A binder for the transcription elongation factor GreA of Desulfotalea psychrophila faces a mixed surface, where nonpolar side chains on strands and loops lie among charged groups and exposed backbone. Covering such a site means displacing water from both oily and polar atoms. All structures and binding effects described here come from computation, and none has been measured.

The target sequence is: MIDRIPMSVRGNKKLKEELLRLTRVERLDVVKAIEVAREHGDLKENAEYHAAKERQGMIEARIMDLKDKLGRAEVIDCLQVSCKRVVFGTVVVLLDLDTDEEVTYQLLGPEESEVKAGSISVLSPIGRSMLSKEEGDEVVTKTPGGTREFEVVEIKTGDFA

The starting minibinder, 88 residues long, is: SRDQNQADYAENLDEELQDAGGDTEYIIAQLSLLVMIFENIVLDQEDFIAERKEAGEEVSEEILASLEHIKGKIEEIKALIAEKKAEQ

In silico complex, binder last:
Amino acid sequence: MIDRIPMSVRGNKKLKEELLRLTRVERLDVVKAIEVAREHGDLKENAEYHAAKERQGMIEARIMDLKDKLGRAEVIDCLQVSCKRVVFGTVVVLLDLDTDEEVTYQLLGPEESEVKAGSISVLSPIGRSMLSKEEGDEVVTKTPGGTREFEVVEIKTGDFA
Amino acid sequence: SRDQNQADYAENLDEELQDAGGDTEYIIAQLSLLVMIFENIVLDQEDFIAERKEAGEEVSEEILASLEHIKGKIEEIKALIAEKKAEQ
Repeated sequence: MIDRIPMSVRGNKKLKEELLRLTRVERLDVVKAIEVAREHGDLKENAEYHAAKERQGMIEARIMDLKDKLGRAEVIDCLQVSCKRVVFGTVVVLLDLDTDEEVTYQLLGPEESEVKAGSISVLSPIGRSMLSKEEGDEVVTKTPGGTREFEVVEIKTGDFA
Repeated sequence: SRDQNQADYAENLDEELQDAGGDTEYIIAQLSLLVMIFENIVLDQEDFIAERKEAGEEVSEEILASLEHIKGKIEEIKALIAEKKAEQ
């Protein structure tokens, strides 16, 4: 079964760069670490060996994961946006109607978004609720703790650099 | 805090969508969301193009090609949705 995931040009490049680093550098480094651990005797060597093998497993798992995600990516290049409405890649300033605080999110793909860095997945409930909204529109998002309401204050082009 | 709760909410509901039904229902839902995303982009790009033409300005070939590419993706994904619905 094939899922397809939206992804910005920048996010796609970042994942490709990570894959290259893992395959060209980290995979080789962990092989060297395993060899060094084998050359040490006694209980201390055994702990180093097991740690290196665990790291190797994590590296190989991440490589497989990245290949899968890159193979499913629908890469979206947002050349020009009107900023009349929220679309993939736009930066949206929201007013939280409960707290009167503004929050700013860029809508990106699920594999590249980081909430603490100011981006959210376009596939998330709040991301989906923002699509097609215009300045002044209300965004209503259901949470386990209740319904949250926002107002769209401003829509801006995203900076992918 | 409220900021932390909002962040957790945004992340957690992707996982709940994945649990909403069987494999076929999940796939149809994900493909439908992707169609919605692309249709939203098409609407915006068509508005952008219309405004440029009204102003007597040229629209780059790159923008026109991107729009046709996205429209092609929409039709491809709609066909996949139809196939998945027929499997039910």

Each variant is made from the working design, the best so far, and compared with it. Residues belong to the binder unless marked as the target's.

What does Y9R/N40Q do? Y9 in helix 1 rests on target T141 and T143, while N40 in helix 3 hydrogen-bonds to the target's V86 backbone and S132. The variant ranks about the same and is set aside. In a shifted pose, R9 has no steady partner and Q40 bonds to the backbone of target S132.

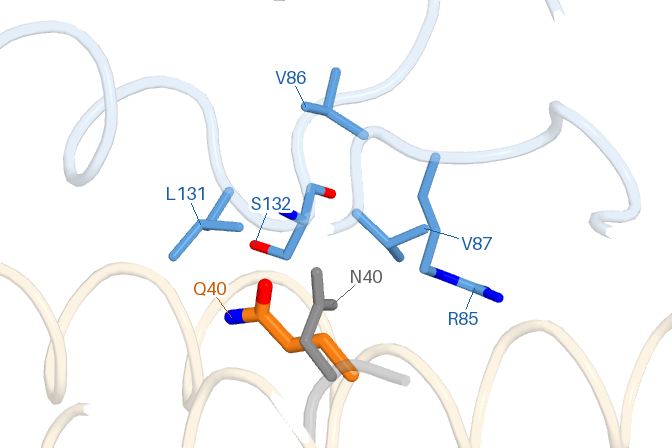
N40Q is shown near target R85, V86, V87, L131 and S132, with the old side chain gray, the new one orange and target residues blue. Each close-up shows one of several predicted models, with close polar atoms joined by dashes; only those that persist from model to model count as bonds in the text.

How does Q6E/N40S fare? Q6 in helix 1 grazes target Y105, and N40 lies against target V87 and S132. The ranking hardly moves, so the working design stays. E6 finds no lasting contact and S40 only brushes the surface, suggesting that the hydrogen bonds of N40 are dispensable.

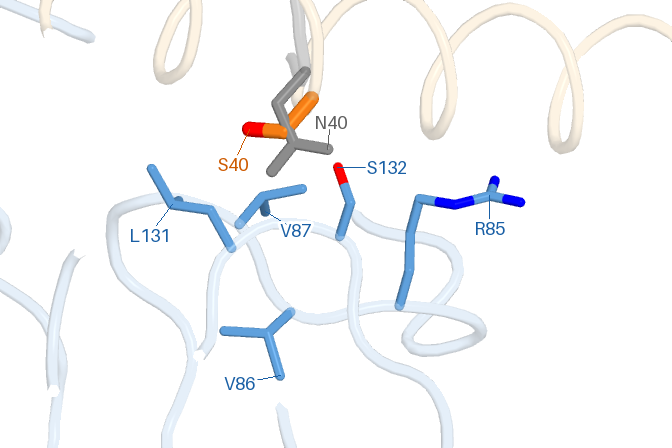
N40S is shown near target R85, V86, V87, L131 and S132.

What about Y9N/D47E? Y9 covers the two target threonines, and D47 in helix 3 forms a salt bridge with target R85. This variant ranks about level and is not kept. The pose shifts and N9 lacks a steady contact, while the longer acid E47 preserves the bridge.

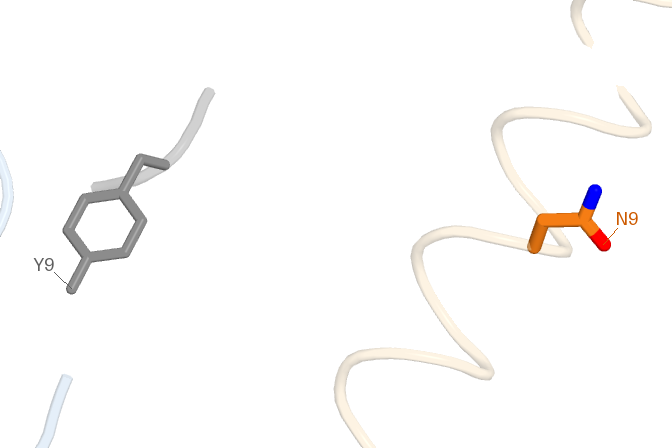
Y9N is shown with the old binder laid onto the new pose.

Does Q45R/D47E change anything? Q45 in helix 3 hydrogen-bonds to the backbone of target Q80, and D47 pairs with target R85. The rank is essentially unchanged, and the working design stands. R45 reaches the backbone of target D77 and Q80 and E47 keeps the bridge, but the shifted pose trades contacts elsewhere, perhaps cancelling any gain.

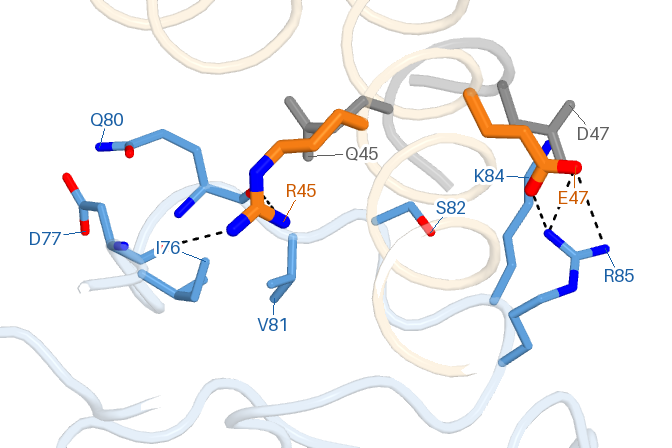
Q45R/D47E is shown near target D77, Q80 and R85.

What follows from Q6D/K73I? Q6 skims target Y105, while K73 in helix 4 bridges to target E74 but sits near the positive target R4. The variant ranks better and becomes the working design. D6 has no steady contact, and I73 lies against target R4 and E74. Exchanging charge repulsion for nonpolar packing may outweigh the lost bridge, though neither replacement is tested alone.

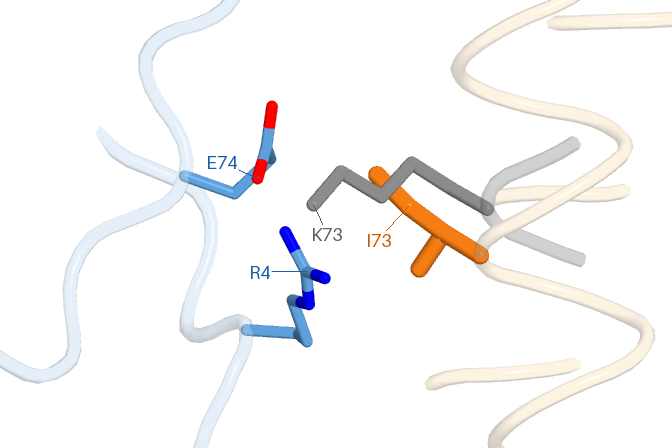
K73I is shown with target R4 and E74.

How does Q45I/D47E compare? Q45 now only brushes target Q80 and V81, and D47 still pairs with target R85. The variant ranks far worse and is dropped. No reliable pose emerges. Since D47E was tolerated earlier, suspicion falls on the branched, nonpolar I45.

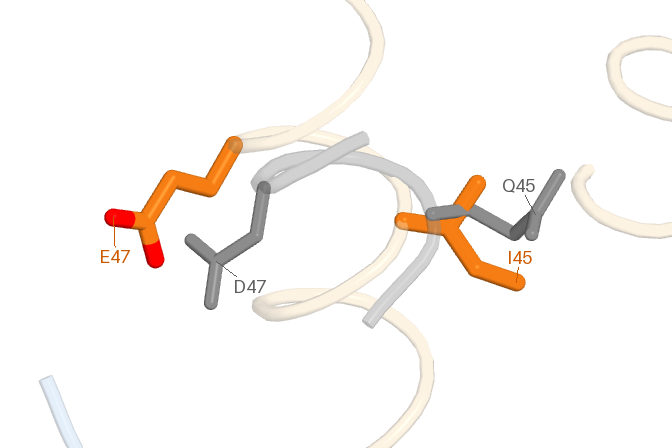
Q45I/D47E is shown with the old binder laid onto the new pose.

Where does L13S/Q45T land? The loop residue L13 touches target P125, and Q45 lies at the edge of target Q80 and V81. It ranks about the same and is not adopted. The binder sits differently, with S13 lacking a steady partner and T45 grazing target L28, so the tie says little about either original contact.

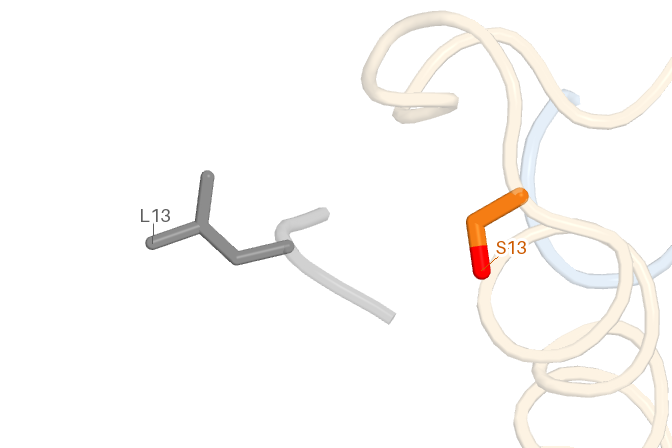
L13S is shown with the old binder laid onto the new pose.

What happens with Y9F/E46A? Y9 now nestles against target I126, R148 and F150, whereas E46 in helix 3 has no steady partner. The variant underperforms in silico and is discarded. F9 keeps those neighbours and adds target T141 and T143, and A46 stays unengaged, so the contacts do not readily explain the decline.

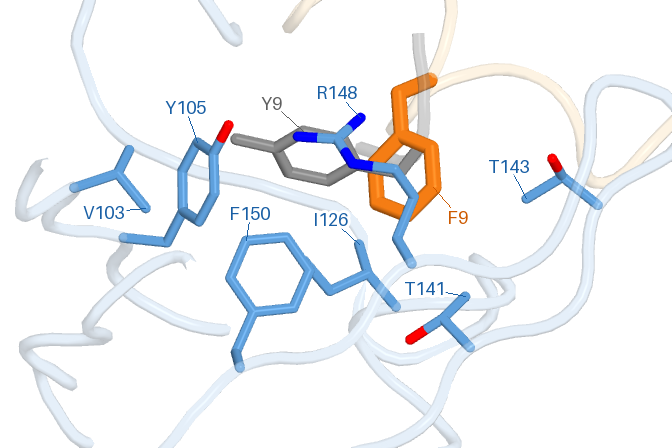
Y9F is shown among target I126, T141, T143, R148 and F150.

And N5L/L13S? N5 in helix 1 makes no lasting contact, and L13 leans on target P125. This pair ranks higher and is carried forward. L5 meets target V103, S13 only skims the surface, and D6 gains a hydrogen bond to target Y105. A new nonpolar contact on a target strand plausibly helps, although S13 may contribute.

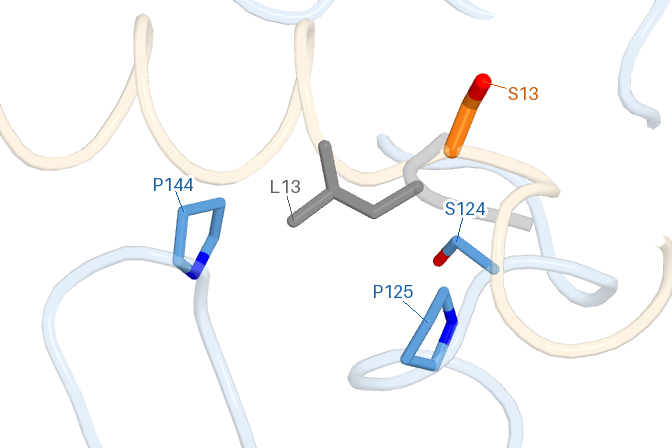
L13S is shown near target S124, P125 and P144.

What does N40V/D44N bring? N40 bonds to target V86 and S132. One helical turn along, D44 hydrogen-bonds to both the backbone and side chain of target S82 and bridges to target R85. The variant ranks slightly lower and is left behind. V40 rests on target V87, while N44 keeps its packing and backbone bond but loses the side-chain bond and salt bridge, a possible source of the small cost.

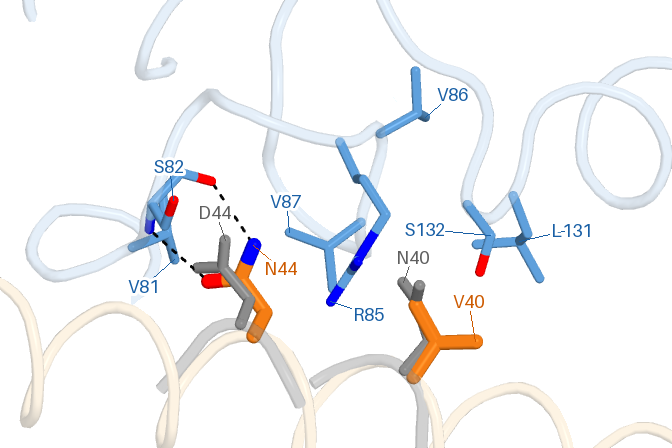
N40V/D44N is shown near target S82, R85, V87 and S132.

How about N40V/I63M? N40 has the same polar partners, and I63 in helix 4 touches target Q80. The variant outperforms the working design in silico and takes its place. V40 fits against target R85, V87 and S132, and M63 stays on target Q80. Packing apparently can stand in for hydrogen bonds at position 40, but the credit cannot be divided between the replacements.

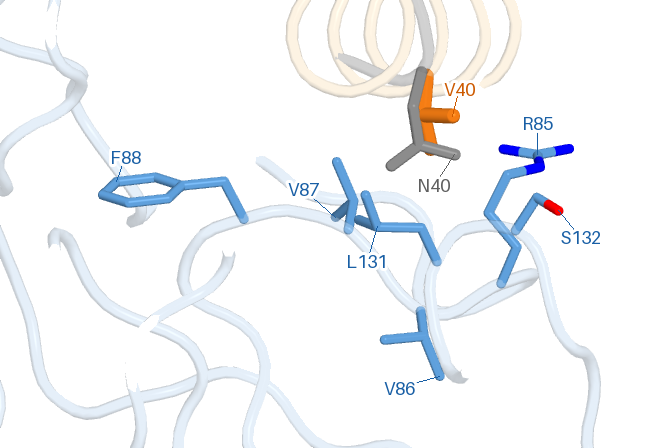
N40V is shown near target R85, V87, F88 and S132.

What is the effect of D44L/E76H? D44 engages target S82 and R85, and E76 in helix 4 forms a salt bridge with target R4. The variant ranks far lower and is rejected. It cannot be placed on the target with confidence. Both replacements remove an acid facing an arginine, so either could be responsible.

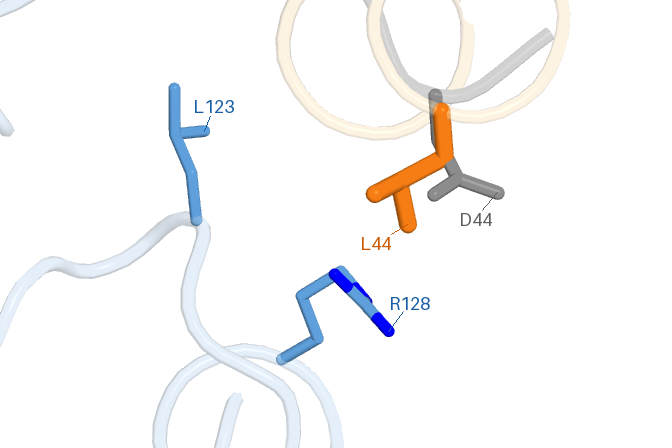
D44L is shown near target L123 and R128, with the old binder laid onto the new pose.

How does D6F/Y9L perform? D6 bonds to target Y105 and touches target V115, while Y9 sits among target Y105, I126, T143 and F150. It underperforms by a wide margin in silico and is not kept. In a shifted pose, F6 takes over much of the tyrosine's site, L9 moves to target P125, K142 and T143, and L5 leaves target V103. The relocated ring may pull helix 1 out of register.

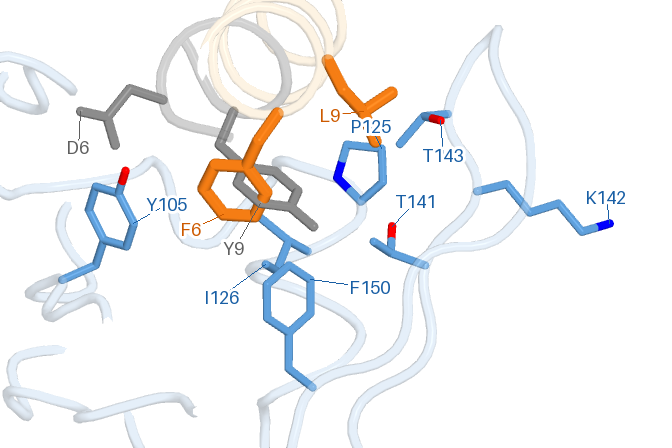
D6F/Y9L is shown near target Y105, P125, I126, T143 and F150, with the old binder laid onto the new pose.

What comes of R2L/D44Y? R2 in helix 1 grazes target V103 and Y105, and D44 tucks against target V81, S82 and V87. The variant ranks far worse, leaving the working design in place. Its pose is uncertain, but a bulky, neutral tyrosine probably suits this loop less well than a small acid.

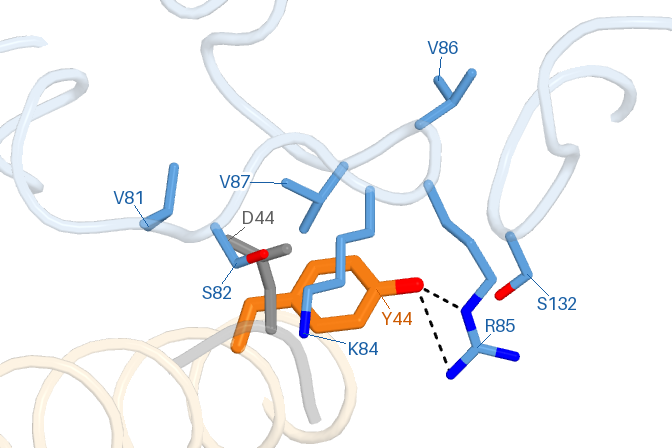
D44Y is shown near target V81, S82, R85 and V87.

Where does V40S/I73K stand? V40 contacts target R85, V87 and S132, and I73 covers target R4 and E74. It ranks far lower and is dropped. S40 makes only glancing contact, and K73 regains its bridge to target E74 along with its closeness to target R4. Lost packing and renewed repulsion may both count.

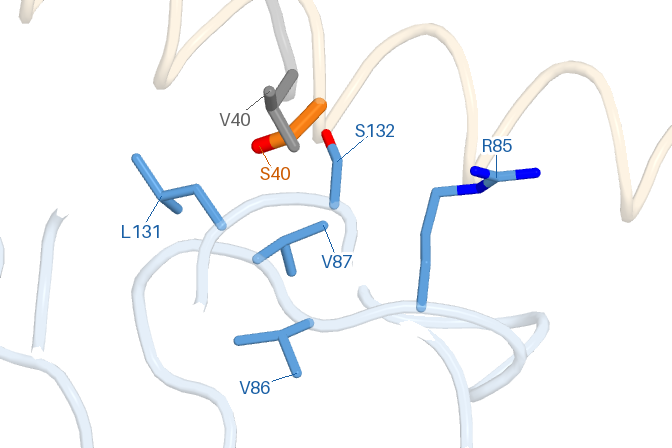
V40S is shown near target R85, V87 and S132.

What does R2M/E76Q yield? R2 lies lightly on target V103 and Y105, and E76 pairs with target R4. The variant underperforms heavily in silico and is set aside. M2 settles on target Y105, V115 and I120 as the pose shifts and L5, D6 and Y9 lose contacts. Q76 holds target R4 by a hydrogen bond only. Either the displaced helix or the missing charge could explain the result.

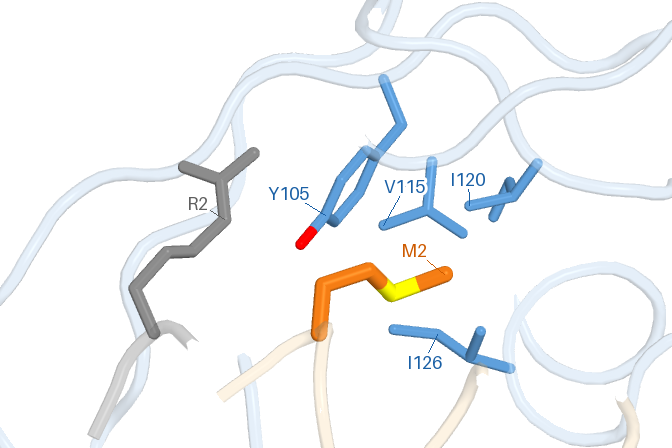
R2M is shown near target Y105, V115, I120 and I126, with the old binder laid onto the new pose.

How does L34E/F48N rank? Within helix 3, L34 touches target I5, and F48 covers target Q80 and V81. It ranks far worse and is discarded. E34 contacts target I2 instead, and N48 exchanges ring packing for a hydrogen bond to the backbone of target Q80. The loss of nonpolar surface is a likely cause.

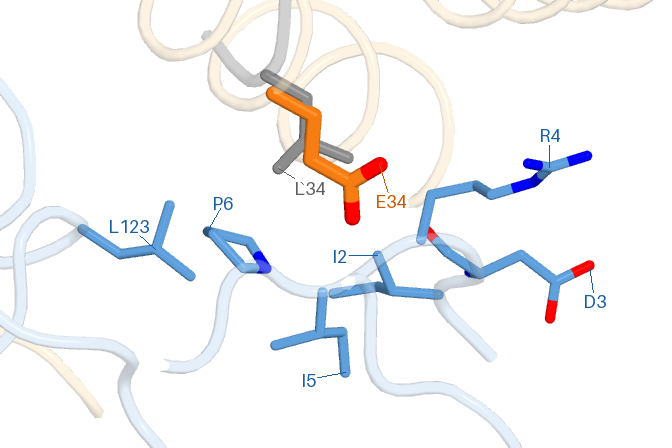
L34E is shown near target I2, R4, I5 and P6.

What of F48Q/H69K? F48 rests on target Q80 and V81, and H69 in helix 4 hydrogen-bonds to target E74. The variant probably ranks lower and is not adopted. Q48 bonds to the backbone of target Q80 and touches target S82, while K69 bridges to target E74. These polar contacts may not repay the loss of the ring.

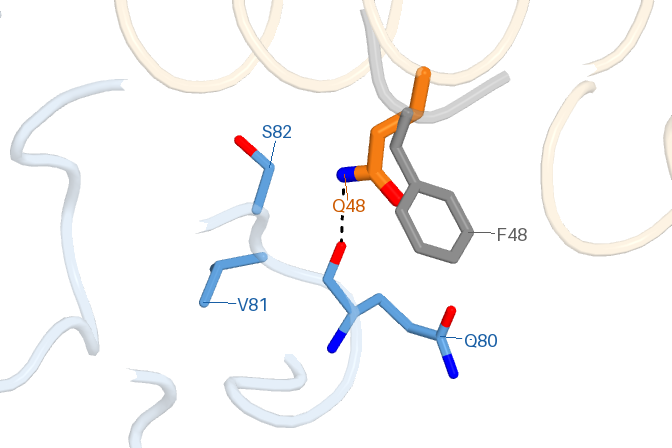
F48Q is shown with target Q80, V81 and S82.

What does L5I/S13V do? L5 lies on target V103 and F150, and S13 skims target S121, L123 and S124. The variant ranks far worse and is not kept. The pose shifts, leaving I5 grazing target S132 and V13 against target R128, while D6 and Y9 lose target Y105. Branching close to the backbone at either position may disturb the seating of helix 1.

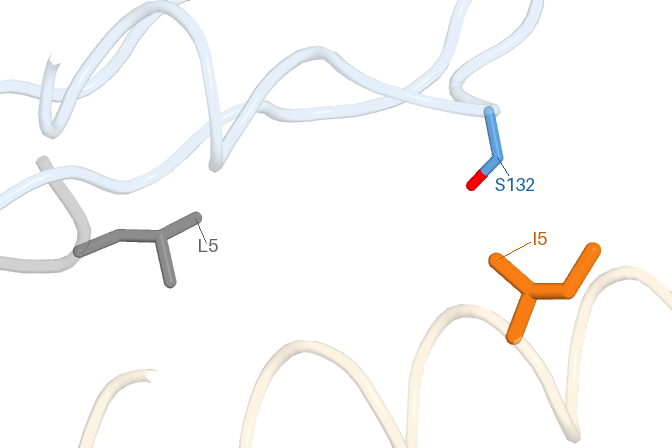
L5I is shown near target S132, with the old binder laid onto the new pose.

The best design overall carries N5L/Q6D/L13S/N40V/I63M/K73I, ranks far better than the start and has a confidently predicted interface. Its sequence is: SRDQLDADYAENSDEELQDAGGDTEYIIAQLSLLVMIFEVIVLDQEDFIAERKEAGEEVSEEMLASLEHIKGIIEEIKALIAEKKAEQ

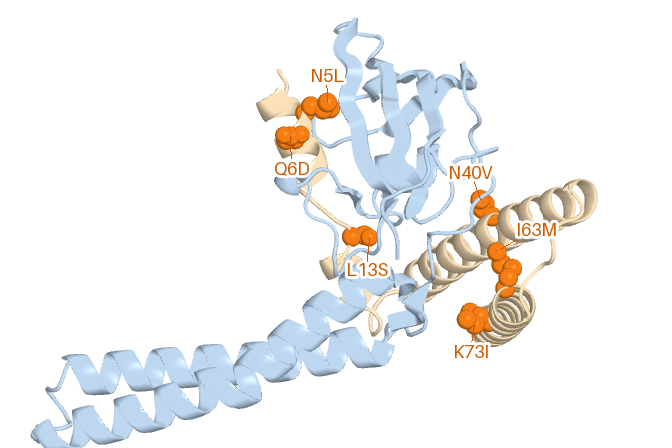
The whole final complex is shown with the target pale blue, the binder pale orange and side chains that differ from the start as orange spheres.

The predictions favor a largely nonpolar face on helix 3, with L33, L34, I37, V40, I41 and an aromatic F48 spanning target I5, V81, V87, V122 and L123. Alongside it they favor acids facing the target's positive charges: a compact D44 at target S82 and R85, either acid at position 47, and E76 at target R4. Position 73, also beside target R4, appears better nonpolar than positive. On helix 1, the favored arrangement puts L5 on target V103 and F150, D6 at target Y105, and the Y9 ring against target I126 and F150.

Because the replacements come in pairs, these preferences remain inferences. They argue against large neutral side chains at 44, polar ones at 34 and 48, isoleucine at 45, lysine at 73, and new hydrophobic groups that draw helix 1 away from its modelled seat.